Mutating a nanobody against an NmrA-like protein

The target, a bacterial NmrA-like domain-containing protein: MPYTIVRSTQFFEFLGGIADSSAIGNVIRISPGLFQPIASDDVAAFVADAALAAPKNGIVEIAGPERGPFNEIVARYLKAAGDPREVVRDPDARYFGGKVDDRSLVPLGDARLGRIGFDEWFRRSREGA

The starting nanobody, numbered sequentially along its chain: QVQLQESGGGLVQPGGSLRLSCAASGFTLRDYIMGWFRQAPGKEREFVAASIQFLGFTNYADSVKGRFTISTDNAKNTVYLQMNSLNSGDTAVYYCAADSLNFGIDLGRQDLAYWGQGTQVTVSS

A model of the two together, with the target as the first chain:
């Protein structure tokens, strides 16, 4: 039976929740492993395109256009949002129980990249609030 | 602790309707993919329907399109499967399943992390 699995990286929209779940007081501990968040609008567009295409027996990986250290991306979000909490780089920090390194949270092979980066995503998030 | 509890199964005549419920606890529906699967005796478990509320997305197996509707009630943290125009091929144990969106989407995957106990639907002549 032909099918296609669409697999994405984590959502930009979850950055606030990621920070909150990683907080102990005003300190947020995040691994420096690579992270490549994707906007929900890009995911919706890819899912719509996959629904129109012929089925494949395989995985289509999608990711945001900007790859960087997880701790730095979370810190960038908090600064942009006016959140004063400190992000501490912690190579041993886990993500929902899973170990994080440079291979854990990013595509390891070919991936289709969304168009919406952090700045555009953040701008959109403020307009829709 | 994530928990899923199905209800609403039973015996129904061909052409009839039934609504299944899946009460969820330990998470918010918005941040999860929610799915319905079914397994008839002697057959492999098969996908029925899925919802990703965060994306406004629903998907259905071809065999149930136009007859089944997945929906949610956030106030009750409950997912429904409305089943119309039932036939003998719909007889199965129906399972509610869920997985976190904390790792992105994995749309089309059938090995979700959390499963209910199942509810029997029997369509008999």
């Amino acid at each position: 039976m032909p099918y296609t699995i669409v697999r994405s990286t984590q959502f930009f929209e979850f950055l606030g929740g990621i920070a909150d779940s990683s907080a102990i007081g005003n300190v947020i501990r995040i691994s420096p492993g690579l992270f490549q968040p994707i906007a929900s609008d890009d995911v919706a567009a890819f899912v719509a395109d996959a629904a129109l295409a012929a089925p494949k027996n395989g995985i289509v990986e999608i990711a945001g256009p900007e790859r960087g250290p997880f701790n730095e991306i979370v810190a960038r979000y908090l600064k942009a949002a006016g959140d004063p909490r400190e992000v501490v780089r912690d190579p041993d920090a886990r993500y929902f129980g899973g170990k994080v390194d440079d291979r854990s949270l990013v595509p390891l092979g070919d991936a289709r990249l969304g168009r919406i980066g952090f700045d555009e995503w953040f701008r959109r998030s403020r307009e829709g609030a | 602790q994530v928990q899923l509890q199905e209800s609403g199964g039973g015996l129904v005549q061909p052409g009839g309707s039934l609504r299944l419920s899946c009460a969820a606890s330990g998470f918010t529906l918005r941040d999860y993919i929610m799915g319905w699967f079914r397994q008839a005796p002697g057959k492999e478990r098969e996908f029925v329907a899925a919802s990703i509320q965060f994306l406004g997305f629903t998907n259905y197996a071809d065999s149930v399109k136009g007859r089944f509707t997945i929906s949610t009630d956030n106030a009750k943290n409950t997912v429904y499967l409305q089943m119309n125009s039932l036939n003998s091929g719909d007889t199965a144990v129906y399972y509610c399943a869920a997985d976190s969106l904390n790792f992105g989407i994995d749309l089309g995957r059938q090995d979700l992390a959390y499963w209910g106990q199942g509810t029997q639907v029997t369509v008999s002549s």

All structures and binding effects described here are computed predictions, not measurements.

1. In the nanobody's CDR3, L101 rests against the target's F14, and F103 against the target's Y95, F96 and L105. What happens with L101→I and F103→I? The pair is predicted to destabilize the complex greatly, and no reliable pose emerges. Isoleucine is hydrophobic too, so shape may be the problem: it branches closer to the backbone than leucine and lacks phenylalanine's broad ring.

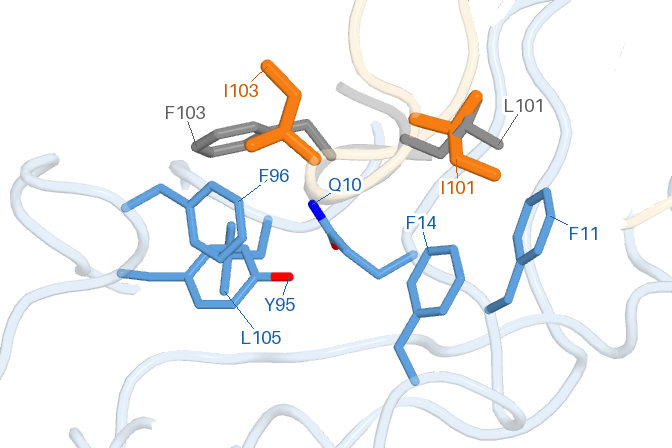
L101→I and F103→I near the target's F14, Y95 and F96, with old side chains in gray, new ones in orange and target residues in blue. Each close-up shows one of several predicted models, with close polar atoms joined by dashes; the description keeps to bonds found in a majority of the models.

2. The nanobody's I105 contacts the target's V6, S8, F11 and V43 and hydrogen-bonds to S8 through its backbone. Its L107 pairs backbones with the target's V6 and touches V47. How do I105→Q and L107→Y fare? A large destabilization is predicted, with no dependable pose. A polar amide and a bulky phenol probably suit this hydrophobic strand edge poorly, though either could be responsible.

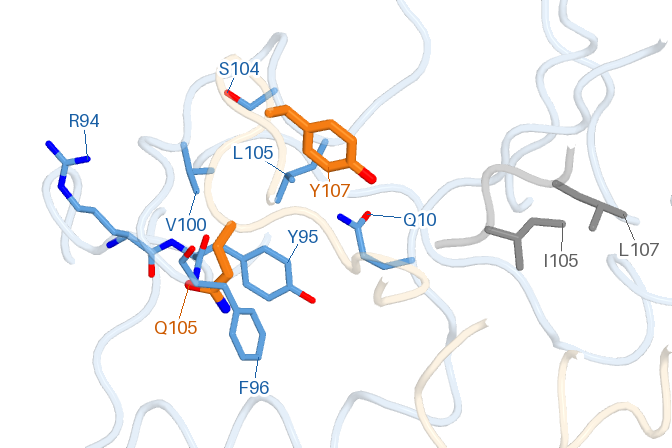
I105→Q and L107→Y overlaid on the earlier pose, with the target's Q10, Y95 and F96.

3. F54 in CDR2 sits against the target's F11, E13, F14 and S40, while N102 in CDR3 touches the target's F96 and makes a backbone hydrogen bond to Y95. What follows from F54→L and N102→I? Together they are predicted to stabilize the complex, and both carry forward. L54 keeps the same partners. I102 retains its contacts and also reaches the target's F14, although the nanobody's F103 leaves F96. A hydrophobic side chain between aromatic rings plausibly helps, but neither mutation is tested alone.

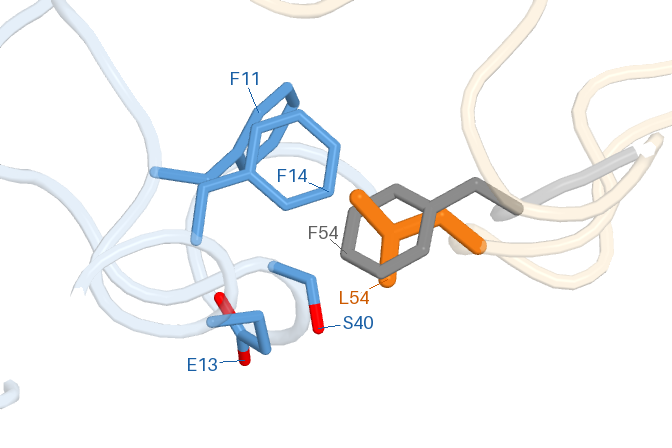
F54→L beside the target's F11, E13, F14 and S40.

4. The nanobody's G104 only grazes the target's S8, T9, Q10 and F11, and its L107 lies along V6 and V47. What do G104→N and L107→M do? Relative to the best design so far, they are predicted to destabilize the complex severely, leaving the pose uncertain. Asparagine may crowd a turn that suits glycine, and flexible methionine may fit less snugly than leucine.

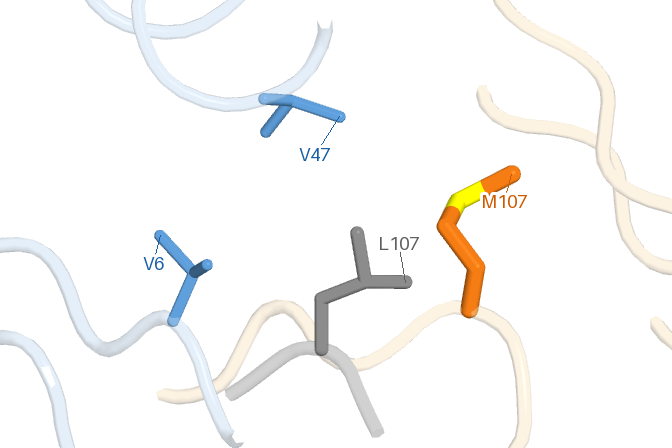
L107→M overlaid on the earlier pose, with the target's V6 and V47.

5. D31 in CDR1 touches the target's F14, as does the nanobody's L54, which also meets F11, E13 and S40. What is the effect of D31→R and L54→R? The prediction is a much less stable complex with no trustworthy pose. Two long cations may be too much around one aromatic ring, but this does not show that either is harmful alone.

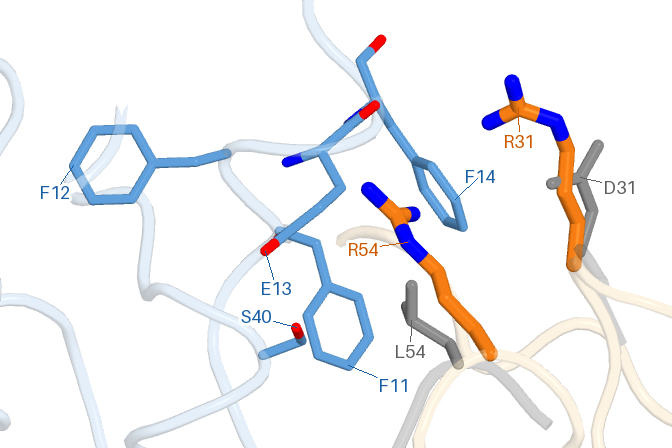
D31→R and L54→R overlaid on the earlier pose, near the target's F11, E13 and F14.

6. The nanobody's L55 and I105 both contact the target's F11 and V43, with L55 also meeting S40 and I105 meeting V6 and S8. How does the complex respond to L55→F and I105→T? It is predicted to be strongly destabilized, and no convincing pose is found. The ring may overfill the shared hydrophobic patch, while threonine brings a hydroxyl into it.

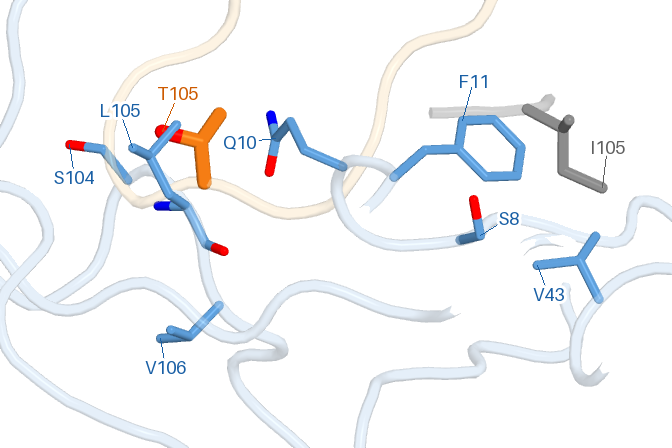
I105→T overlaid on the earlier pose, near the target's S8, F11 and V43.

7. In CDR2, L54 covers the target's F11, E13, F14 and S40, and F57 leans on the target's helical V47. What comes of L54→I and F57→L? These mutations are predicted to destabilize the complex. Both new residues keep the old partners, so the contacts do not explain the loss. Altered branching or a smaller surface against V47 might.

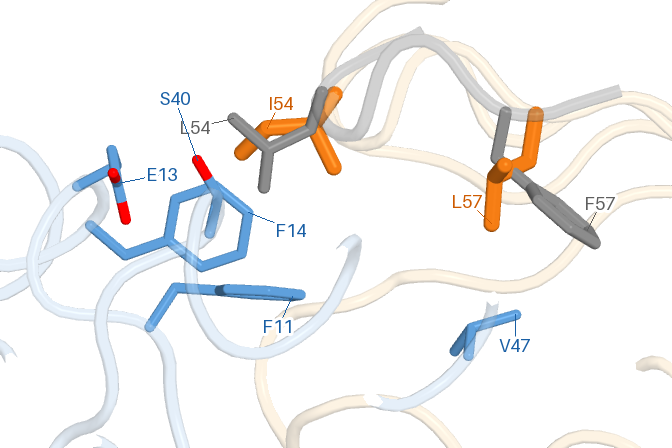
L54→I and F57→L with the target's F11, E13, F14, S40 and V47.

8. The nanobody's L55 nestles among the target's F11, S40 and V43, whereas its R109 just brushes I5. What changes with L55→R and R109→Y? Predicted stability falls sharply, and the nanobody cannot be placed reliably. Burying a charge at 55 seems the likelier cause, since R109 has little contact to lose.

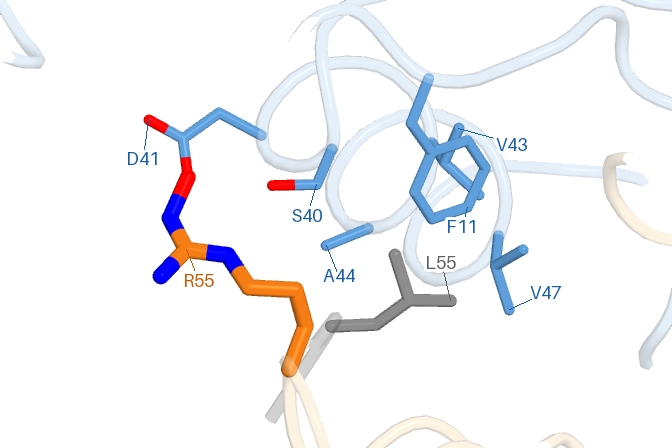
L55→R near the target's F11, S40, D41 and V43.

9. The nanobody's F103 now rests on the target's Y95, and its G104 skims S8 through F11. Where do F103→K and G104→N lead? The pair is predicted to destabilize the complex. K103 touches the target's F96 instead, and N104 finds no lasting partner. The nanobody's I105 trades V6 for T9 and loses a hydrogen bond to S8, its D106 and L107 settle against R7 and V6, and its D31 leaves F14. The loop appears to rearrange at the expense of its hold on S8.

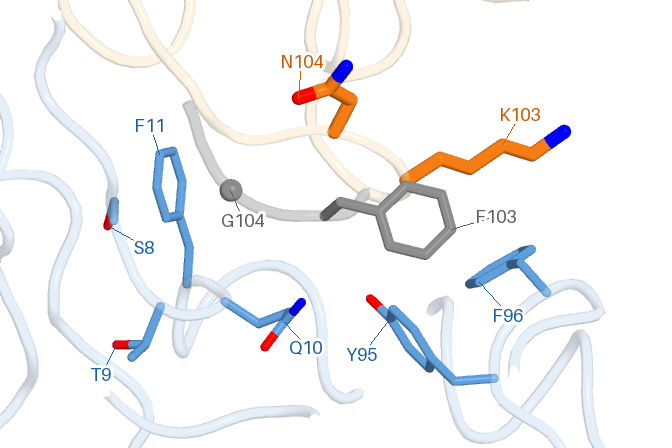
F103→K and G104→N with the target's S8 through F11, Y95 and F96.

10. The nanobody's I105 binds at the target's S8 amid V6, F11 and V43, and its D106 forms a salt bridge with the target's R7. What results from I105→L and D106→A? Heavy destabilization is predicted, without a credible pose. Alanine cannot pair with R7 and removes a polar side chain from the loop, but its effect cannot be separated from the leucine's.

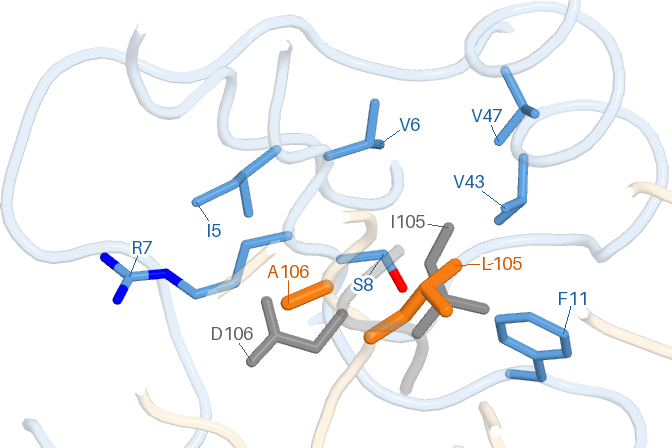
I105→L and D106→A beside the target's V6, R7, S8 and F11.

11. The nanobody's I102 contacts the target's F14 and F96 and hydrogen-bonds to Y95, while its I105 meets V6, S8, F11 and V43. How do I102→G and I105→L compare with the best design so far? They are predicted to destabilize the complex greatly. G102 keeps only its hydrogen bond, and L105 keeps its bonds to S8 and touches V6 and V43. The nanobody's L101 gains F11 and its F103 regains F96, which apparently cannot make up for the missing side chain at 102.

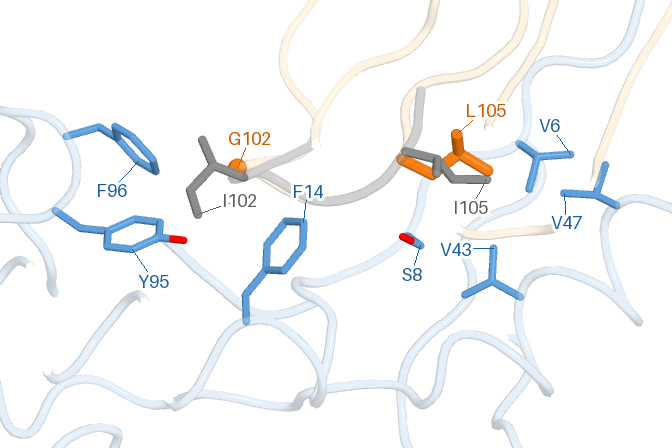
I102→G and I105→L with the target's V6, S8, F14, Y95 and F96.

12. The nanobody's D106 pairs with the target's R7, and its R109 lightly touches I5. What about D106→E and R109→N? Predicted stability is essentially unchanged, and neither mutation is kept. E106 preserves the salt bridge and adds contact with I5, N109 remains marginal, and the nanobody's I105 loses V6. These positions seem to have some latitude.

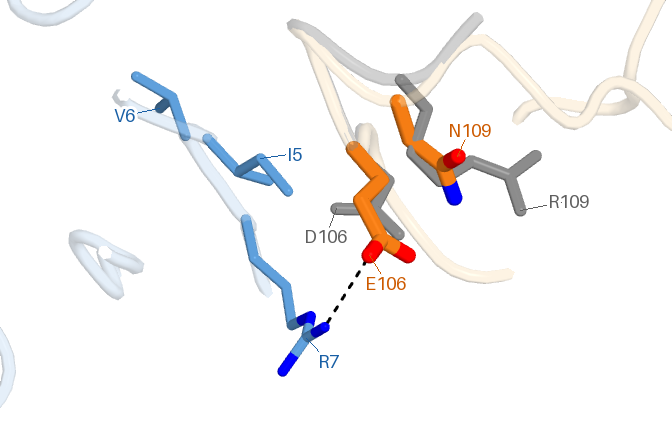
D106→E and R109→N alongside the target's I5, V6 and R7.

13. The nanobody's L101 lies against the target's F14, and its I105 sits at S8 among V6, F11 and V43. What do L101→Q and I105→L bring? The complex is predicted to be far less stable. Q101 now pairs backbones with the target's S8, while L105 moves to T4 and A51, and the nanobody's L54 loses E13. CDR3 has slid along the target's strand, perhaps because glutamine cannot anchor it at F14.

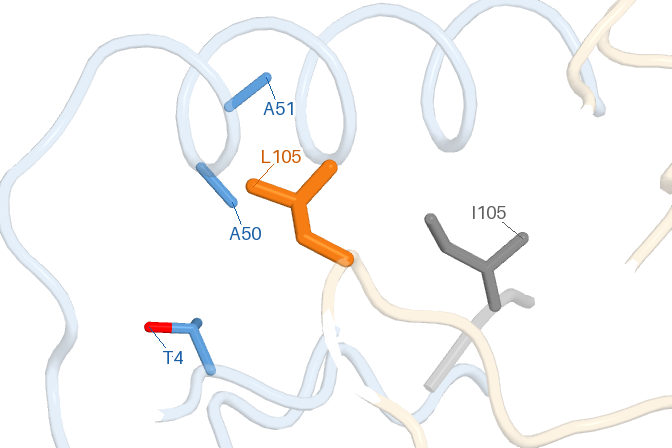
I105→L near the target's T4, A50 and A51, with the earlier nanobody overlaid on the new pose.

14. The nanobody's L54 meets the target's F11, E13, F14 and S40, and its I105 meets V6, S8, F11 and V43. How do L54→R and I105→V turn out? They are predicted to leave stability about the same and are not carried forward. R54 loses only F14, and V105 holds F11, V43 and the bonds to S8. The nanobody's L101, F103 and L107 gain contact with F11, F96 and V6, respectively, while its L55 loses F11. Arginine can therefore be accommodated at 54, perhaps because the site is partly exposed and near the acidic E13.

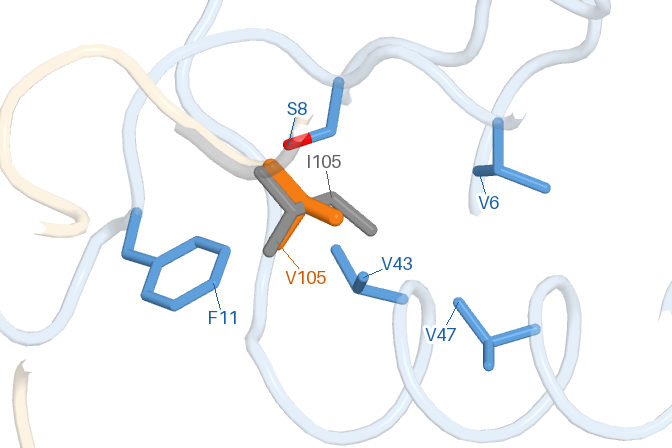
I105→V among the target's V6, S8, F11, V43 and V47.

15. In CDR2, L55 contacts the target's F11, S40 and V43, and F57 contacts V47. What happens with L55→D and F57→G? A major destabilization is predicted, and the pose is unresolved. Aspartate would put a charge against hydrophobic side chains, and glycine would leave V47 less covered.

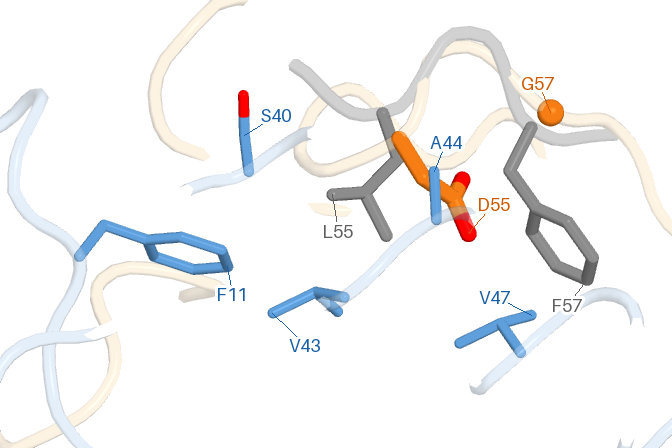
L55→D and F57→G overlaid on the earlier pose, near the target's F11, S40, V43 and V47.

16. The nanobody's L55 touches the target's F11, S40 and V43, and its I105 touches V6, S8, F11 and V43. What is the outcome of L55→I and I105→L? The pair is predicted to stabilize the complex, and the variant becomes the best design so far. I55 extends along the target's helix to A44 and V47. L105 keeps F11 and the bonds to S8 but gives up V6 and V43. The nanobody's L101 gains F11 and its F103 regains F96, while the D106 salt bridge to R7 disappears. The two new side chains may share the patch better, since L105 fared badly with its earlier partners.

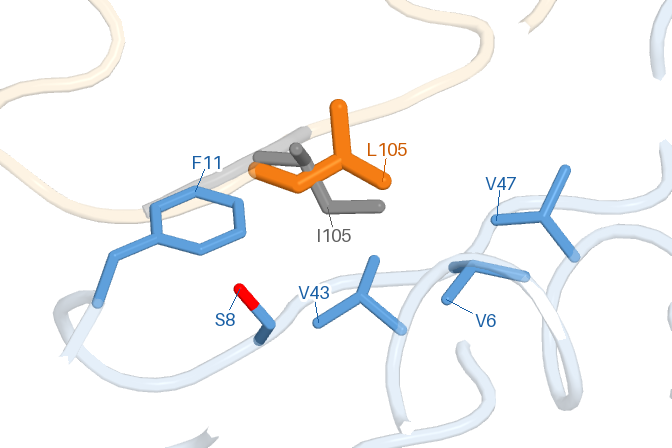
I105→L beside the target's V6, S8, F11, V43 and V47.

17. R30 in CDR1 has only glancing contact with the target's E13 and F14, and the nanobody's F57 rests on V47. What follows from R30→L and F57→S? They are predicted to destabilize the complex substantially. Neither new residue holds a steady contact and the nanobody shifts, its L54 losing E13, I55 losing F11 and L107 losing V47. The ring at 57 may have braced the pose, though R30 could also matter.

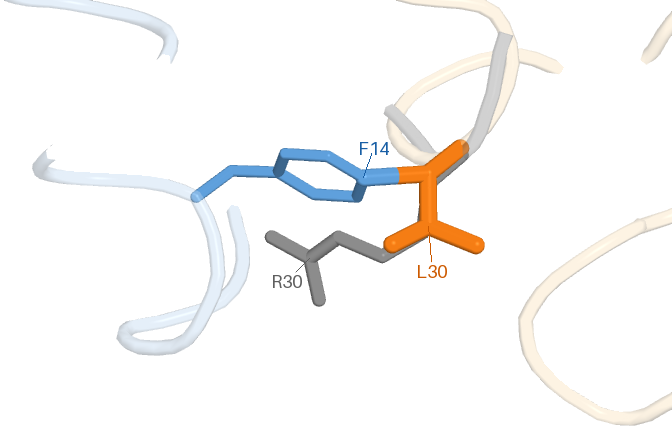
R30→L near the target's F14, with the earlier nanobody overlaid on the new pose.

18. The nanobody's G104 passes close to the target's S8 through F11, and its L105 bonds to S8 and touches F11. How do G104→R and L105→Q fare? Once more the prediction is a large destabilization with no reliable pose. Arginine probably lacks room in this turn, and glutamine is a polar substitute against the ring of F11.

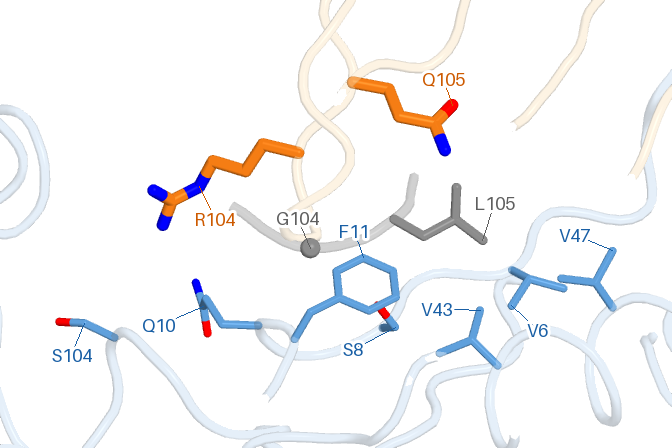
G104→R and L105→Q overlaid on the earlier pose, near the target's S8, Q10 and F11.

The best design overall comes from trial 16 and carries F54→L, L55→I, N102→I and I105→L. Its interface is modelled with confidence, and its complex is predicted to be far more stable than the starting one.

The final sequence: QVQLQESGGGLVQPGGSLRLSCAASGFTLRDYIMGWFRQAPGKEREFVAASIQLIGFTNYADSVKGRFTISTDNAKNTVYLQMNSLNSGDTAVYYCAADSLIFGLDLGRQDLAYWGQGTQVTVSS

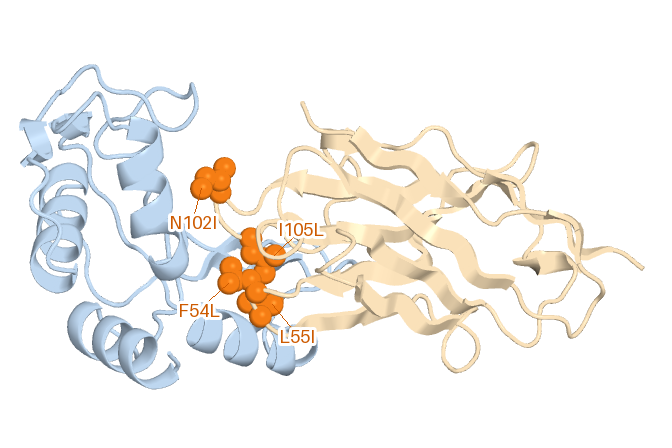
The final complex, with the target in pale blue, the nanobody in pale orange and the side chains that differ from the start as orange spheres.

The predictions favor a binder that pairs backbones with the target's strand at V6 and S8 and covers the neighboring hydrophobic surface. Because every trial changes two residues, the preferences at single positions are inferences. In CDR3, they favor leucine at 101 against the target's F11 and F14, isoleucine at 102 between F14 and F96, and phenylalanine at 103 on Y95 and F96. Glycine suits 104, an aliphatic side chain suits 105 near F11, and leucine suits 107 beside V47. In CDR2, they favor leucine at 54, isoleucine at 55 along the target's helix from S40 to V47, and phenylalanine at 57.

Positions 54 and 109 appear more tolerant, and 106 accepts either acidic residue, although the final design lacks the salt bridge to the target's R7. The predictions disfavor polar or charged side chains at the nanobody's 55, 101, 103 and 105, added bulk at 55, 104 and 107, and trimming the side chains at 57 and 102.